Designing a minibinder for a bacterial AraC effector-binding domain-containing protein

This site on a bacterial AraC effector-binding domain-containing protein posed a problem of mixed chemistry: aromatic and other nonpolar side chains lay among many acidic ones, so a binder had to cover greasy surface without stranding charges away from water.

Target sequence: MEAGQPAAPPPQANELPAQPGDPFGEEVEFAERRILSIKGGAGWENGFEALRQAFETVQAGLAERKLTADGKPVVVYLRADDAGFDFEAGIPVAGAPETADAPADDRLGIRRTPSGRAVRFTHRGAFDTMDRTYDAMTNLLDEKRLDVGEVYVEEYQTDPLTTPQDQLRVFIYVFPK

Starting binder, 63 residues: SSRFRRRRLATRIRFLRMRILFVQFYRRLTAGTASPEEQRQLRRKLRRLRRELRKAQREYEAA

Backbone model:
């Protein structure tokens, strides 16, 4: 007689349990999106303030340009090194002007996200338990022997500034090479 | 192969940096409400993650 599988270990503090249908390692096609975005960079100690300010600029820009949000906020991580990281922070929009070329500089403008075959992961909980999520992502990619590009996307299903600190939901998309 | 090992270490290093970043996010979001004990626990977590990062970086350089 086979014993039943033991229950999953309890989540760490500030982590919500996984739910049925939460993707973790699911291959998907990530459709290109037009986003109102700003490019930025930050050192590893100042990333929170940089991203918060970037999204404040994007939100003000939506109103100023009379654009309608058409999806969840995203952070596109572009590169990283010892000094810090570069990003695009943005919100998908409907009805963006056809003449909007991506700005040559970092200013607010219409940009396109990465697109193509991706692997999707889910985080539930607080930012400090993103540590566990990213560790599990690393281990799964190693296990599957998947090389991924340096550019990847976080899509925030809940507002990280107004949601109770342990109730974030985030999709993370990496792009295999 | 050594190329595959270097690429895996590069991804691990990149995600270790992100793990550190998100602990810092949490510290900022909870700065007004975290107890001194919680603050100490977060600092210890950061020290552990930074040690792991340095170890992975040394392994990458050696690979």
């Amino acid at each position: 007689m086979e014993a039943g599988q033991p229950a999953a270990p309890p989540p760490q503090a500030n982590e919500l349990p996984a739910q049925p249908g939460d993707p973790f390692g699911e291959e998907v096609e990530f459709a290109e999106r037009r986003i109102l975005s700003i490019k930025g960079g930050a050192g590893w100690e100042n990333g929170f303030e940089a991203l918060r300010q970037a999204f404040e600029t994007v939100q003000a820009g939506l109103a100023e340009r009379k654009l309608t949000a058409d999806g969840k906020p995203v952070v596109v991580y572009l590169r990283a090194d010892d000094a810090g990281f570069d990003f695009e922070a943005g919100i998908p929009v409907a009805g963006a002007p056809e003449t909007a070329d991506a700005p040559a500089d970092d200013r607010l403008g219409i940009r396109r996200t990465p697109s193509g075959r991706a692997v999707r992961f889910t985080h539930r909980g607080a930012f400090d338990t993103m540590d566990r999520t990213y560790d599990a992502m690393t281990n799964l990619l190693d296990e599957k022997r998947l090389d991924v590009g340096e550019v990847y996307v976080e899509e925030y299903q809940t507002d990280p500034l107004t949601t109770p600190q342990d109730q974030l939901r985030v999709f993370i998309y990496v792009f295999p090479k | 192969s050594s190329r595959f090992r270097r690429r895996r270490l590069a991804t691990r290093i990149r995600f270790l940096r992100m793990r550190i970043l998100f602990v810092q996010f949490y510290r900022r979001l909870t700065a007004g409400t975290a107890s001194p004990e919680e603050q100490r626990q977060l600092r210890r977590k950061l020290r552990r993650l930074r040690r792991e990062l340095r170890k992975a970086q040394r392994e990458y350089e050696a690979a």

All structures and binding outcomes here were computed, not measured. The binder's first helix made most of the contacts, with help from its second. Each candidate was built on the current lead, initially the starting design. Edited residues are always the binder's, and their contact partners the target's.

1. The first candidate had tyrosine in place of Arg12, which paired with target Asp142, and proline in place of Phe22, which sat against Phe127, Met130, Tyr134 and Glu154. It was predicted to underperform the current lead badly. Tyr12 only grazed Thr138, and Pro22 kept just Phe127 and Met130. Proline probably both emptied an aromatic site and strained the helix.

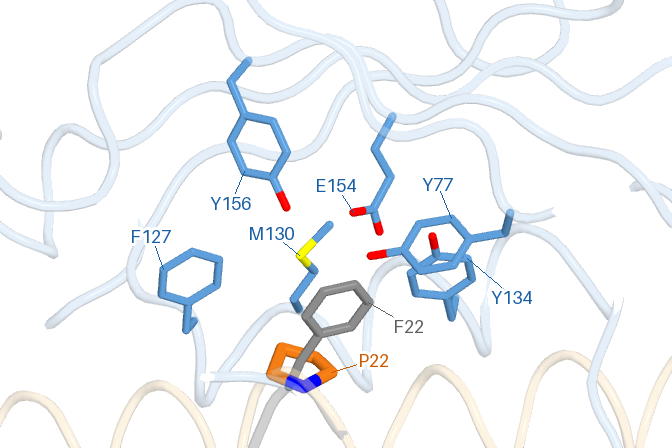
Proline (orange) in place of Phe22 (gray), with target residues including Phe127, Met130 and Tyr134 in blue. Throughout, dashed lines are the polar contacts of just the one model drawn; the text goes by what most predictions agree on, which may be fewer bonds.

2. Histidine went in place of Arg17, which lay on target Trp44 and paired with Asp82, and glutamine in place of Phe22, the neighbor of Phe127 and Tyr134. With these edits, predicted binding was weakened. His17 hydrogen-bonded to Trp44 and Gln22 to Glu154, apparently too little to repay the lost salt bridge and phenyl ring.

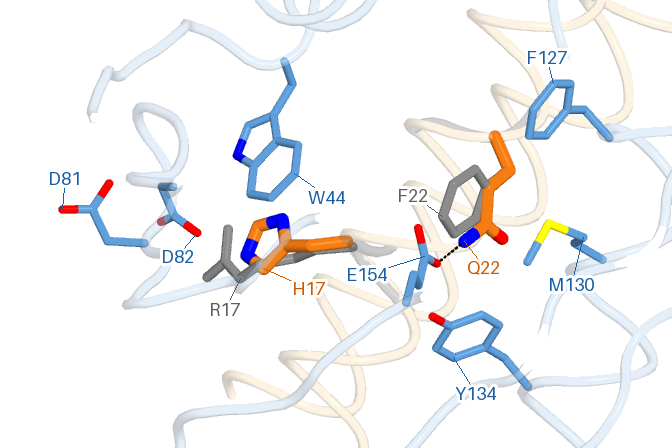
Glutamine in place of Phe22 and histidine in place of Arg17, with target Trp44, Asp82 and Glu154.

3. Tyrosine replaced Arg14 (on target Glu150), lysine Arg17 (on Asp82), tryptophan Arg19 (paired with Asp131 and Asp135), and valine Phe25 (on Gly47, Phe48, Leu51 and Phe127). Computed binding was far lower. No reliable complex emerged, so the cost could not be assigned among the edits.

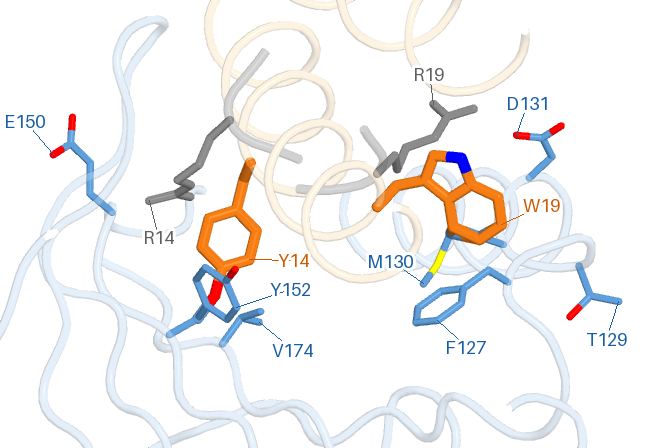
Tryptophan in place of Arg19 and tyrosine in place of Arg14, with target Asp131 and Glu150.

4. Aspartate went in place of Met18, which nestled among target Trp44, Tyr77 and Tyr134, while methionine replaced both Arg12 (on Asp142) and Leu42 (grazing Asp128), and isoleucine replaced Arg14 (on Glu150). This binder was predicted to fall far short of the current lead. It had no dependable placement; burying a carboxylate among aromatic rings was one plausible cause.

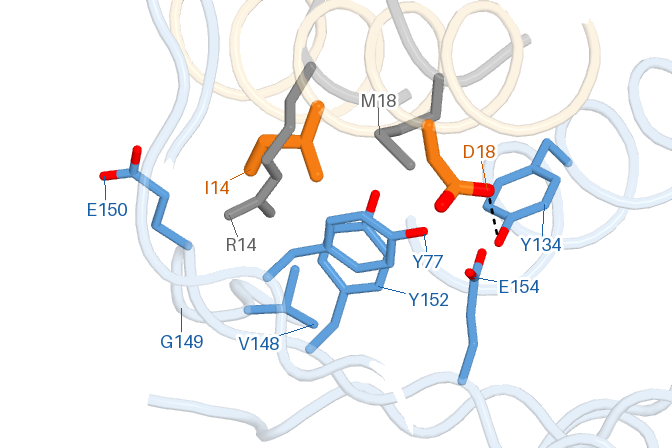
Aspartate in place of Met18 and isoleucine in place of Arg14, with target Tyr77, Tyr134 and Glu150.

5. Tryptophan went in place of Phe4, which rested on target Arg145, and isoleucine, phenylalanine and valine in place of Arg12, Arg19 and Arg50, which between them paired with Asp142, Asp131, Asp135 and Glu45. Modelled binding was greatly weakened. Trp4, Ile12 and Phe19 still touched the target, but nonpolar contact seemingly could not replace those salt bridges.

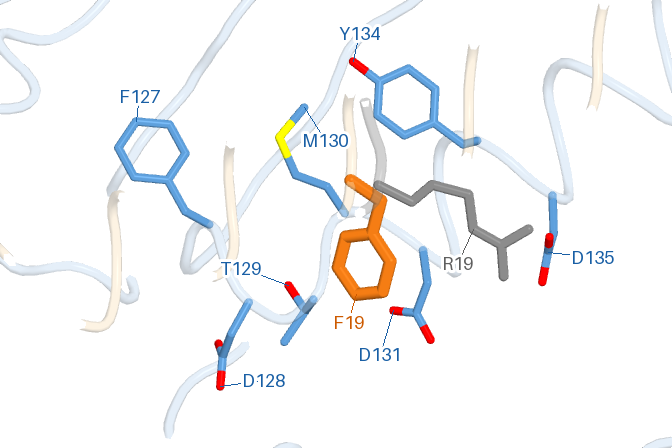
Phenylalanine in place of Arg19, with target Asp131, Tyr134 and Asp135.

6. Asparagine went in place of Arg12 and serine in place of Arg17, the partners of target Asp142 and Asp82. Predicted binding was much lower. Asn12 hardly reached Thr138, while Ser17 kept Trp44 and a hydrogen bond to the Asp81 backbone. Losing both charge pairs may have mattered, as may binder Met18 leaving Trp44.

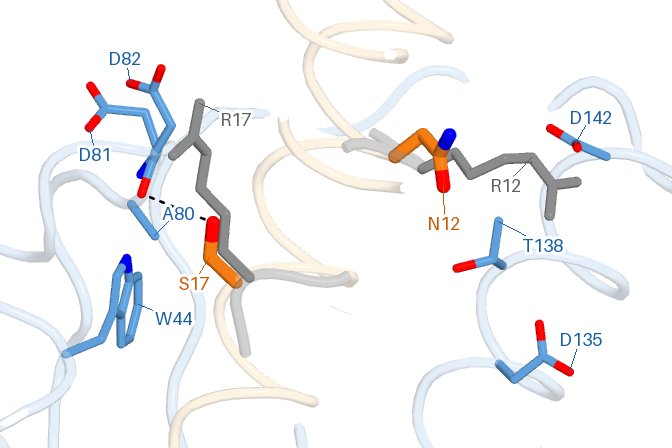
Serine in place of Arg17 and asparagine in place of Arg12, with target Asp82 and Asp142.

7. Leucine went in place of Phe15, which lay against target Tyr134, Met137 and Tyr152, and valine in place of Met18, on Trp44, Tyr77 and Tyr134. The candidate trailed the current lead by a wide predicted margin. No trustworthy pose was found, suggesting that these positions needed size and shape as well as hydrophobicity.

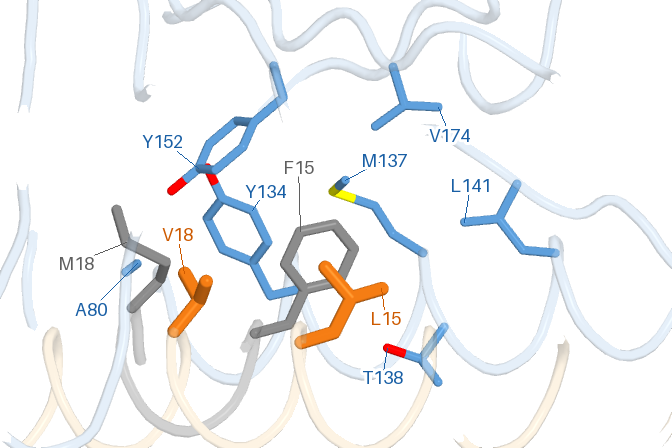
Leucine in place of Phe15 and valine in place of Met18, with target Tyr134, Met137 and Tyr152.

8. Methionine went in place of Arg8, which touched target Asp142 near the like-charged Arg145, and aspartate in place of Phe25, on Phe48, Leu51 and Phe127. With this pair, computed binding was severely weakened. The binding mode became uncertain, perhaps because an acid now faced a nonpolar patch.

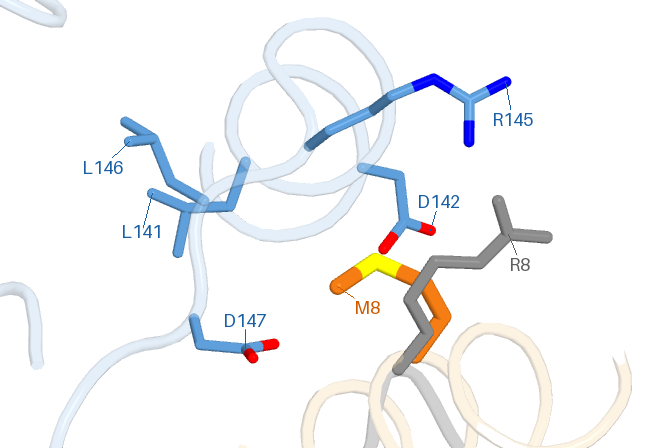
Methionine in place of Arg8, overlaid on the earlier pose, with target Asp142 and Arg145.

9. Tyrosine replaced Phe15 (on target Met137), isoleucine Leu21 (on Trp44 and Phe85), methionine Lys45 (paired with Asp131), and phenylalanine Leu49 (also on Asp131). Expected binding was far lower. Without a credible complex, contacts could not explain why, though several of the edits looked conservative.

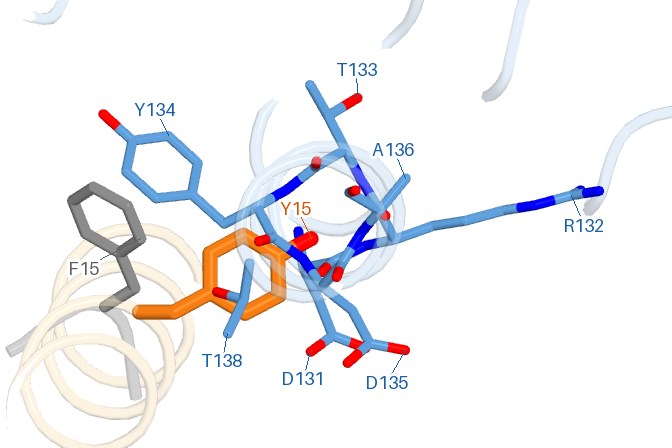
Tyrosine in place of Phe15, overlaid on the earlier pose, with target Tyr134 and Thr138.

10. Methionine replaced Phe4 (on target Arg145), lysine Arg7 (paired with Asp147), and tyrosine both Arg12 (paired with Asp142) and Phe22 (beside Glu154). This binder roughly matched the current lead in prediction. Met4 made no lasting contact, Lys7 kept the salt bridge, and Tyr12 lay on Thr138. Tyr22 preserved the ring's packing and added hydrogen bonds to Glu154 and Tyr156, possibly offsetting the losses. These edits were not kept.

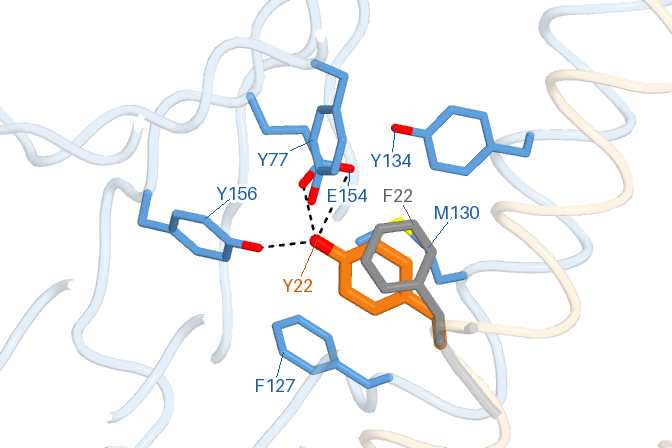
Tyrosine in place of Phe22, with target Phe127, Glu154 and Tyr156.

11. Histidine went in place of Arg17 and tyrosine in place of Arg50, the partners of target Asp82 and Glu45. Predicted binding was essentially unchanged, and the current lead stayed. His17 lay on Trp44 and hydrogen-bonded to Asp82, while Tyr50 found no stable partner. Neither salt bridge therefore seemed essential, which implicated Gln22 in candidate 2.

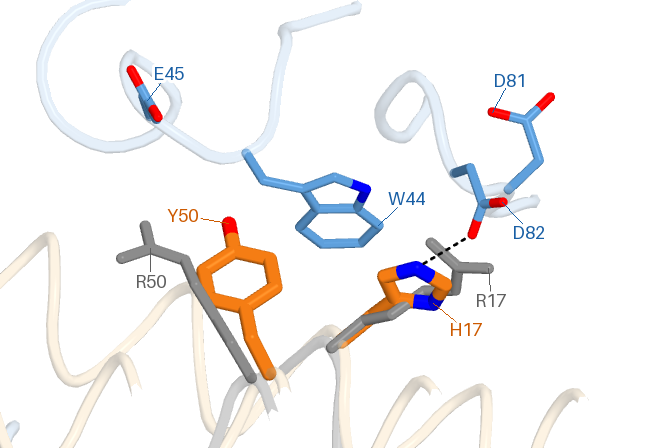
Histidine in place of Arg17 and tyrosine in place of Arg50, with target Trp44, Glu45 and Asp82.

12. Phenylalanine went in place of Arg17, on target Trp44, Asp81 and Asp82, and isoleucine in place of Phe25, on Gly47, Phe48, Leu51 and Phe127. Computed binding was higher, and this became the current lead. Phe17 kept the same neighbors without the polar bonds, and Ile25 held Phe48 and Phe127. A phenyl ring against Trp44 may have helped, but neither edit was tested alone.

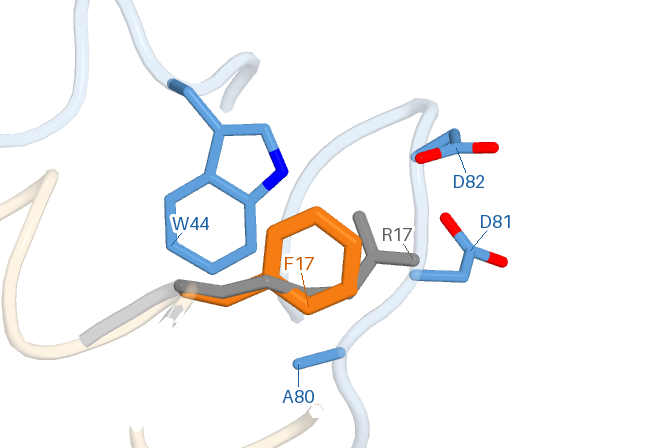
Phenylalanine in place of Arg17, with target Trp44, Asp81 and Asp82.

13. Phenylalanine replaced Arg8 (now paired with target Asp142), aspartate Met18 (among Trp44, Tyr77 and Tyr134), glycine Arg48 (now without a steady partner), and tyrosine Gln57 (hydrogen-bonded to Asp82). The binder was predicted to underperform the current lead severely. As in candidate 4, no convincing complex formed, casting more suspicion on Asp18.

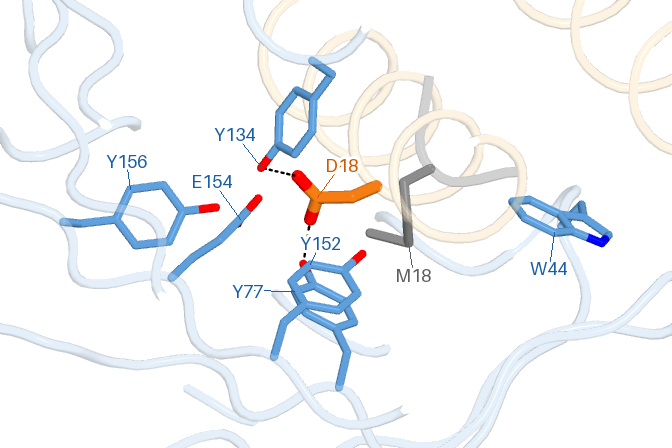
Aspartate in place of Met18, with target Trp44, Tyr77 and Tyr134.

14. Isoleucine replaced Val23 (grazing target Asp128), lysine Gln24 (hydrogen-bonded to Glu45), alanine Arg28 (on Phe48 and paired with Glu49), and glutamate the unengaged Arg48. With these edits, predicted binding improved, and all four passed into the current lead. Ile23 settled against Asp128, Lys24 formed a salt bridge with Glu45 as binder Arg50 lost its own, Ala28 still touched Phe48, and Glu48 stayed free. Closer packing and the new charge pair were plausible contributors, though inseparable here.

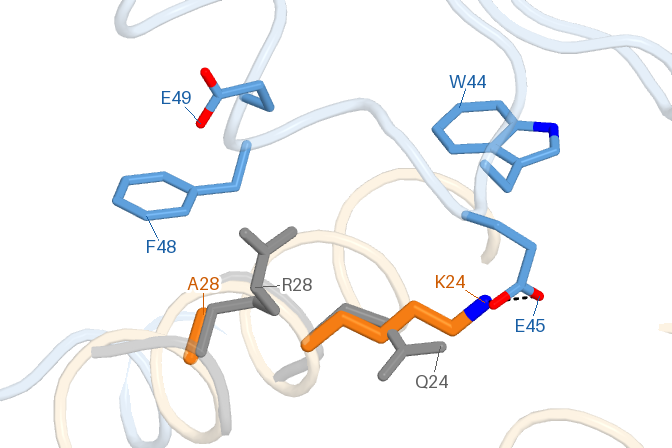
Alanine in place of Arg28 and lysine in place of Gln24, with target Glu45, Phe48 and Glu49.

15. Leucine went in place of Arg14 (on target Glu150), Lys24 (paired with Glu45), Tyr26 (on Ala126, Phe127, Asp128 and Gln165) and Ala28 (on Phe48). Modelled binding was much lower. Every leucine found a contact, but the binder shifted, its Arg12 losing the Asp142 salt bridge and its Phe22 leaving Glu154. The polar side chains had perhaps helped hold the helix in register.

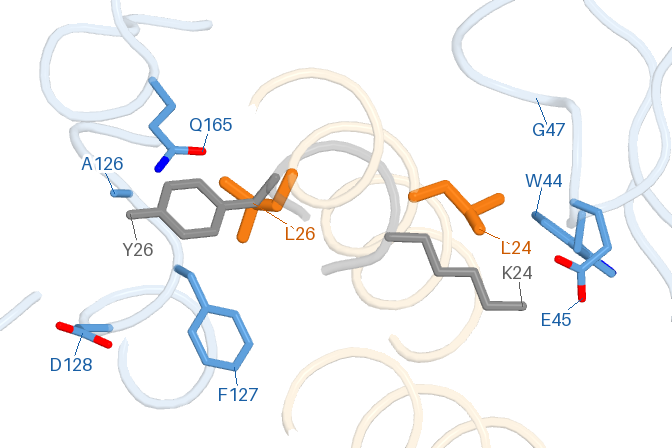
Leucine in place of Tyr26 and Lys24, with target Trp44, Glu45, Phe127 and Gln165.

16. Glutamine replaced Phe15 (on target Tyr134 and Met137), isoleucine Arg19 (paired with Asp131 and Asp135), phenylalanine Ile23 (on Asp128), and alanine Ile25 (on Phe48 and Phe127). The prediction put this candidate far behind the current lead. It could not be placed reliably, probably because nonpolar bulk and charge pairing were removed together.

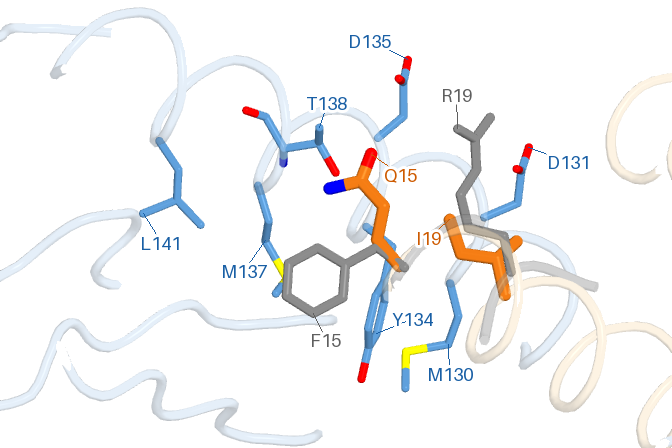
Isoleucine in place of Arg19 and glutamine in place of Phe15, overlaid on the earlier pose, with target Asp131, Tyr134 and Asp135.

17. Arginine went in place of Phe15, on target Tyr134, Met137 and Tyr152, and serine in place of Ala28, on Phe48. Computed binding was sharply weakened. The complex was poorly defined, and a charge in the nonpolar site of Phe15 seemed the likelier cause.

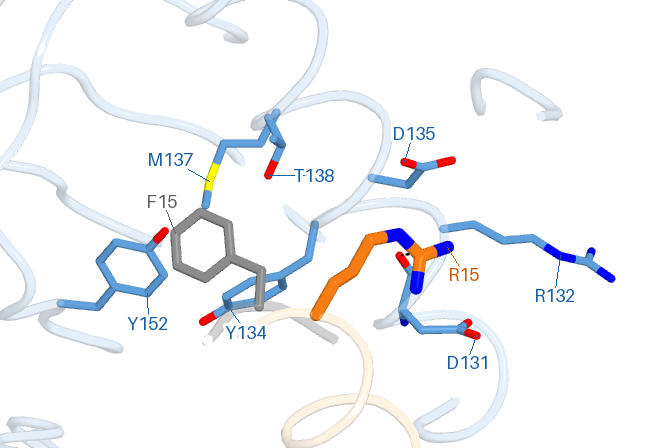
Arginine in place of Phe15, with target Tyr134, Met137 and Tyr152.

18. Leucine replaced Thr11 (grazing target Val148), glutamate Phe17 (on Trp44, Asp81 and Asp82), threonine Leu29 (on Phe48 and Phe127), and tyrosine Gln57 (bonded to Asp82). Predicted binding was far lower. No settled pose appeared; repulsion between Glu17 and the target's aspartates could have contributed.

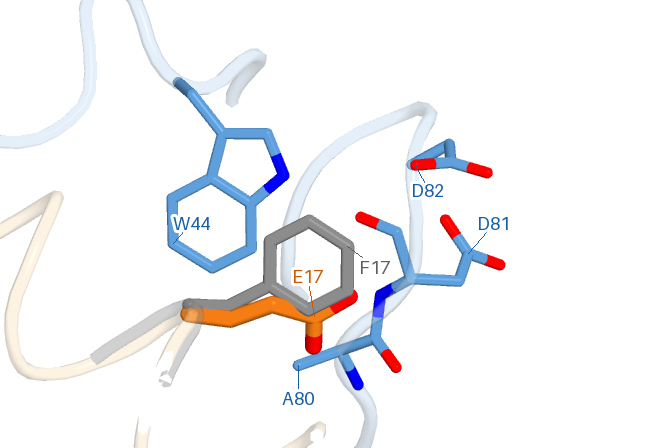
Glutamate in place of Phe17, overlaid on the earlier pose, with target Trp44, Asp81 and Asp82.

The best design was candidate 14, carrying Phe17, Ile23, Lys24, Ile25, Ala28 and Glu48. Its interface was confidently modelled, and it was predicted to outbind the start.

Final sequence: SSRFRRRRLATRIRFLFMRILFIKIYRALTAGTASPEEQRQLRRKLRELRRELRKAQREYEAA

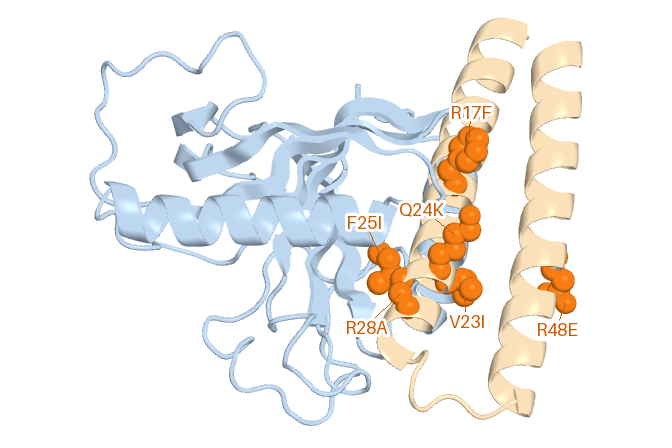
The final complex, target pale blue and binder pale orange, with side chains changed from the start as orange spheres.

The predictions favored a helix with a nonpolar face: Phe15 and Met18 around target Tyr134, Leu21 on Trp44 and Phe85, an aromatic ring at 22 (tyrosine was tolerated), and Ile25 and Leu29 on Phe48 and Phe127. Phenylalanine at 17, against target Trp44, was favored jointly with Ile25. Around that face they favored positive side chains facing the target's acids, notably Arg19 at Asp131 and Asp135 and Lys24 at Glu45, although the salt bridges of binder positions 12, 17 and 50 could each be spared in some combinations. They disfavored candidates with charged or much smaller residues at 15, 18 or 25, proline or glutamine at 22, an acid at 17, or wholesale exchange of charged contacts for nonpolar ones. Because every candidate combined edits, these single-position preferences remain inferences.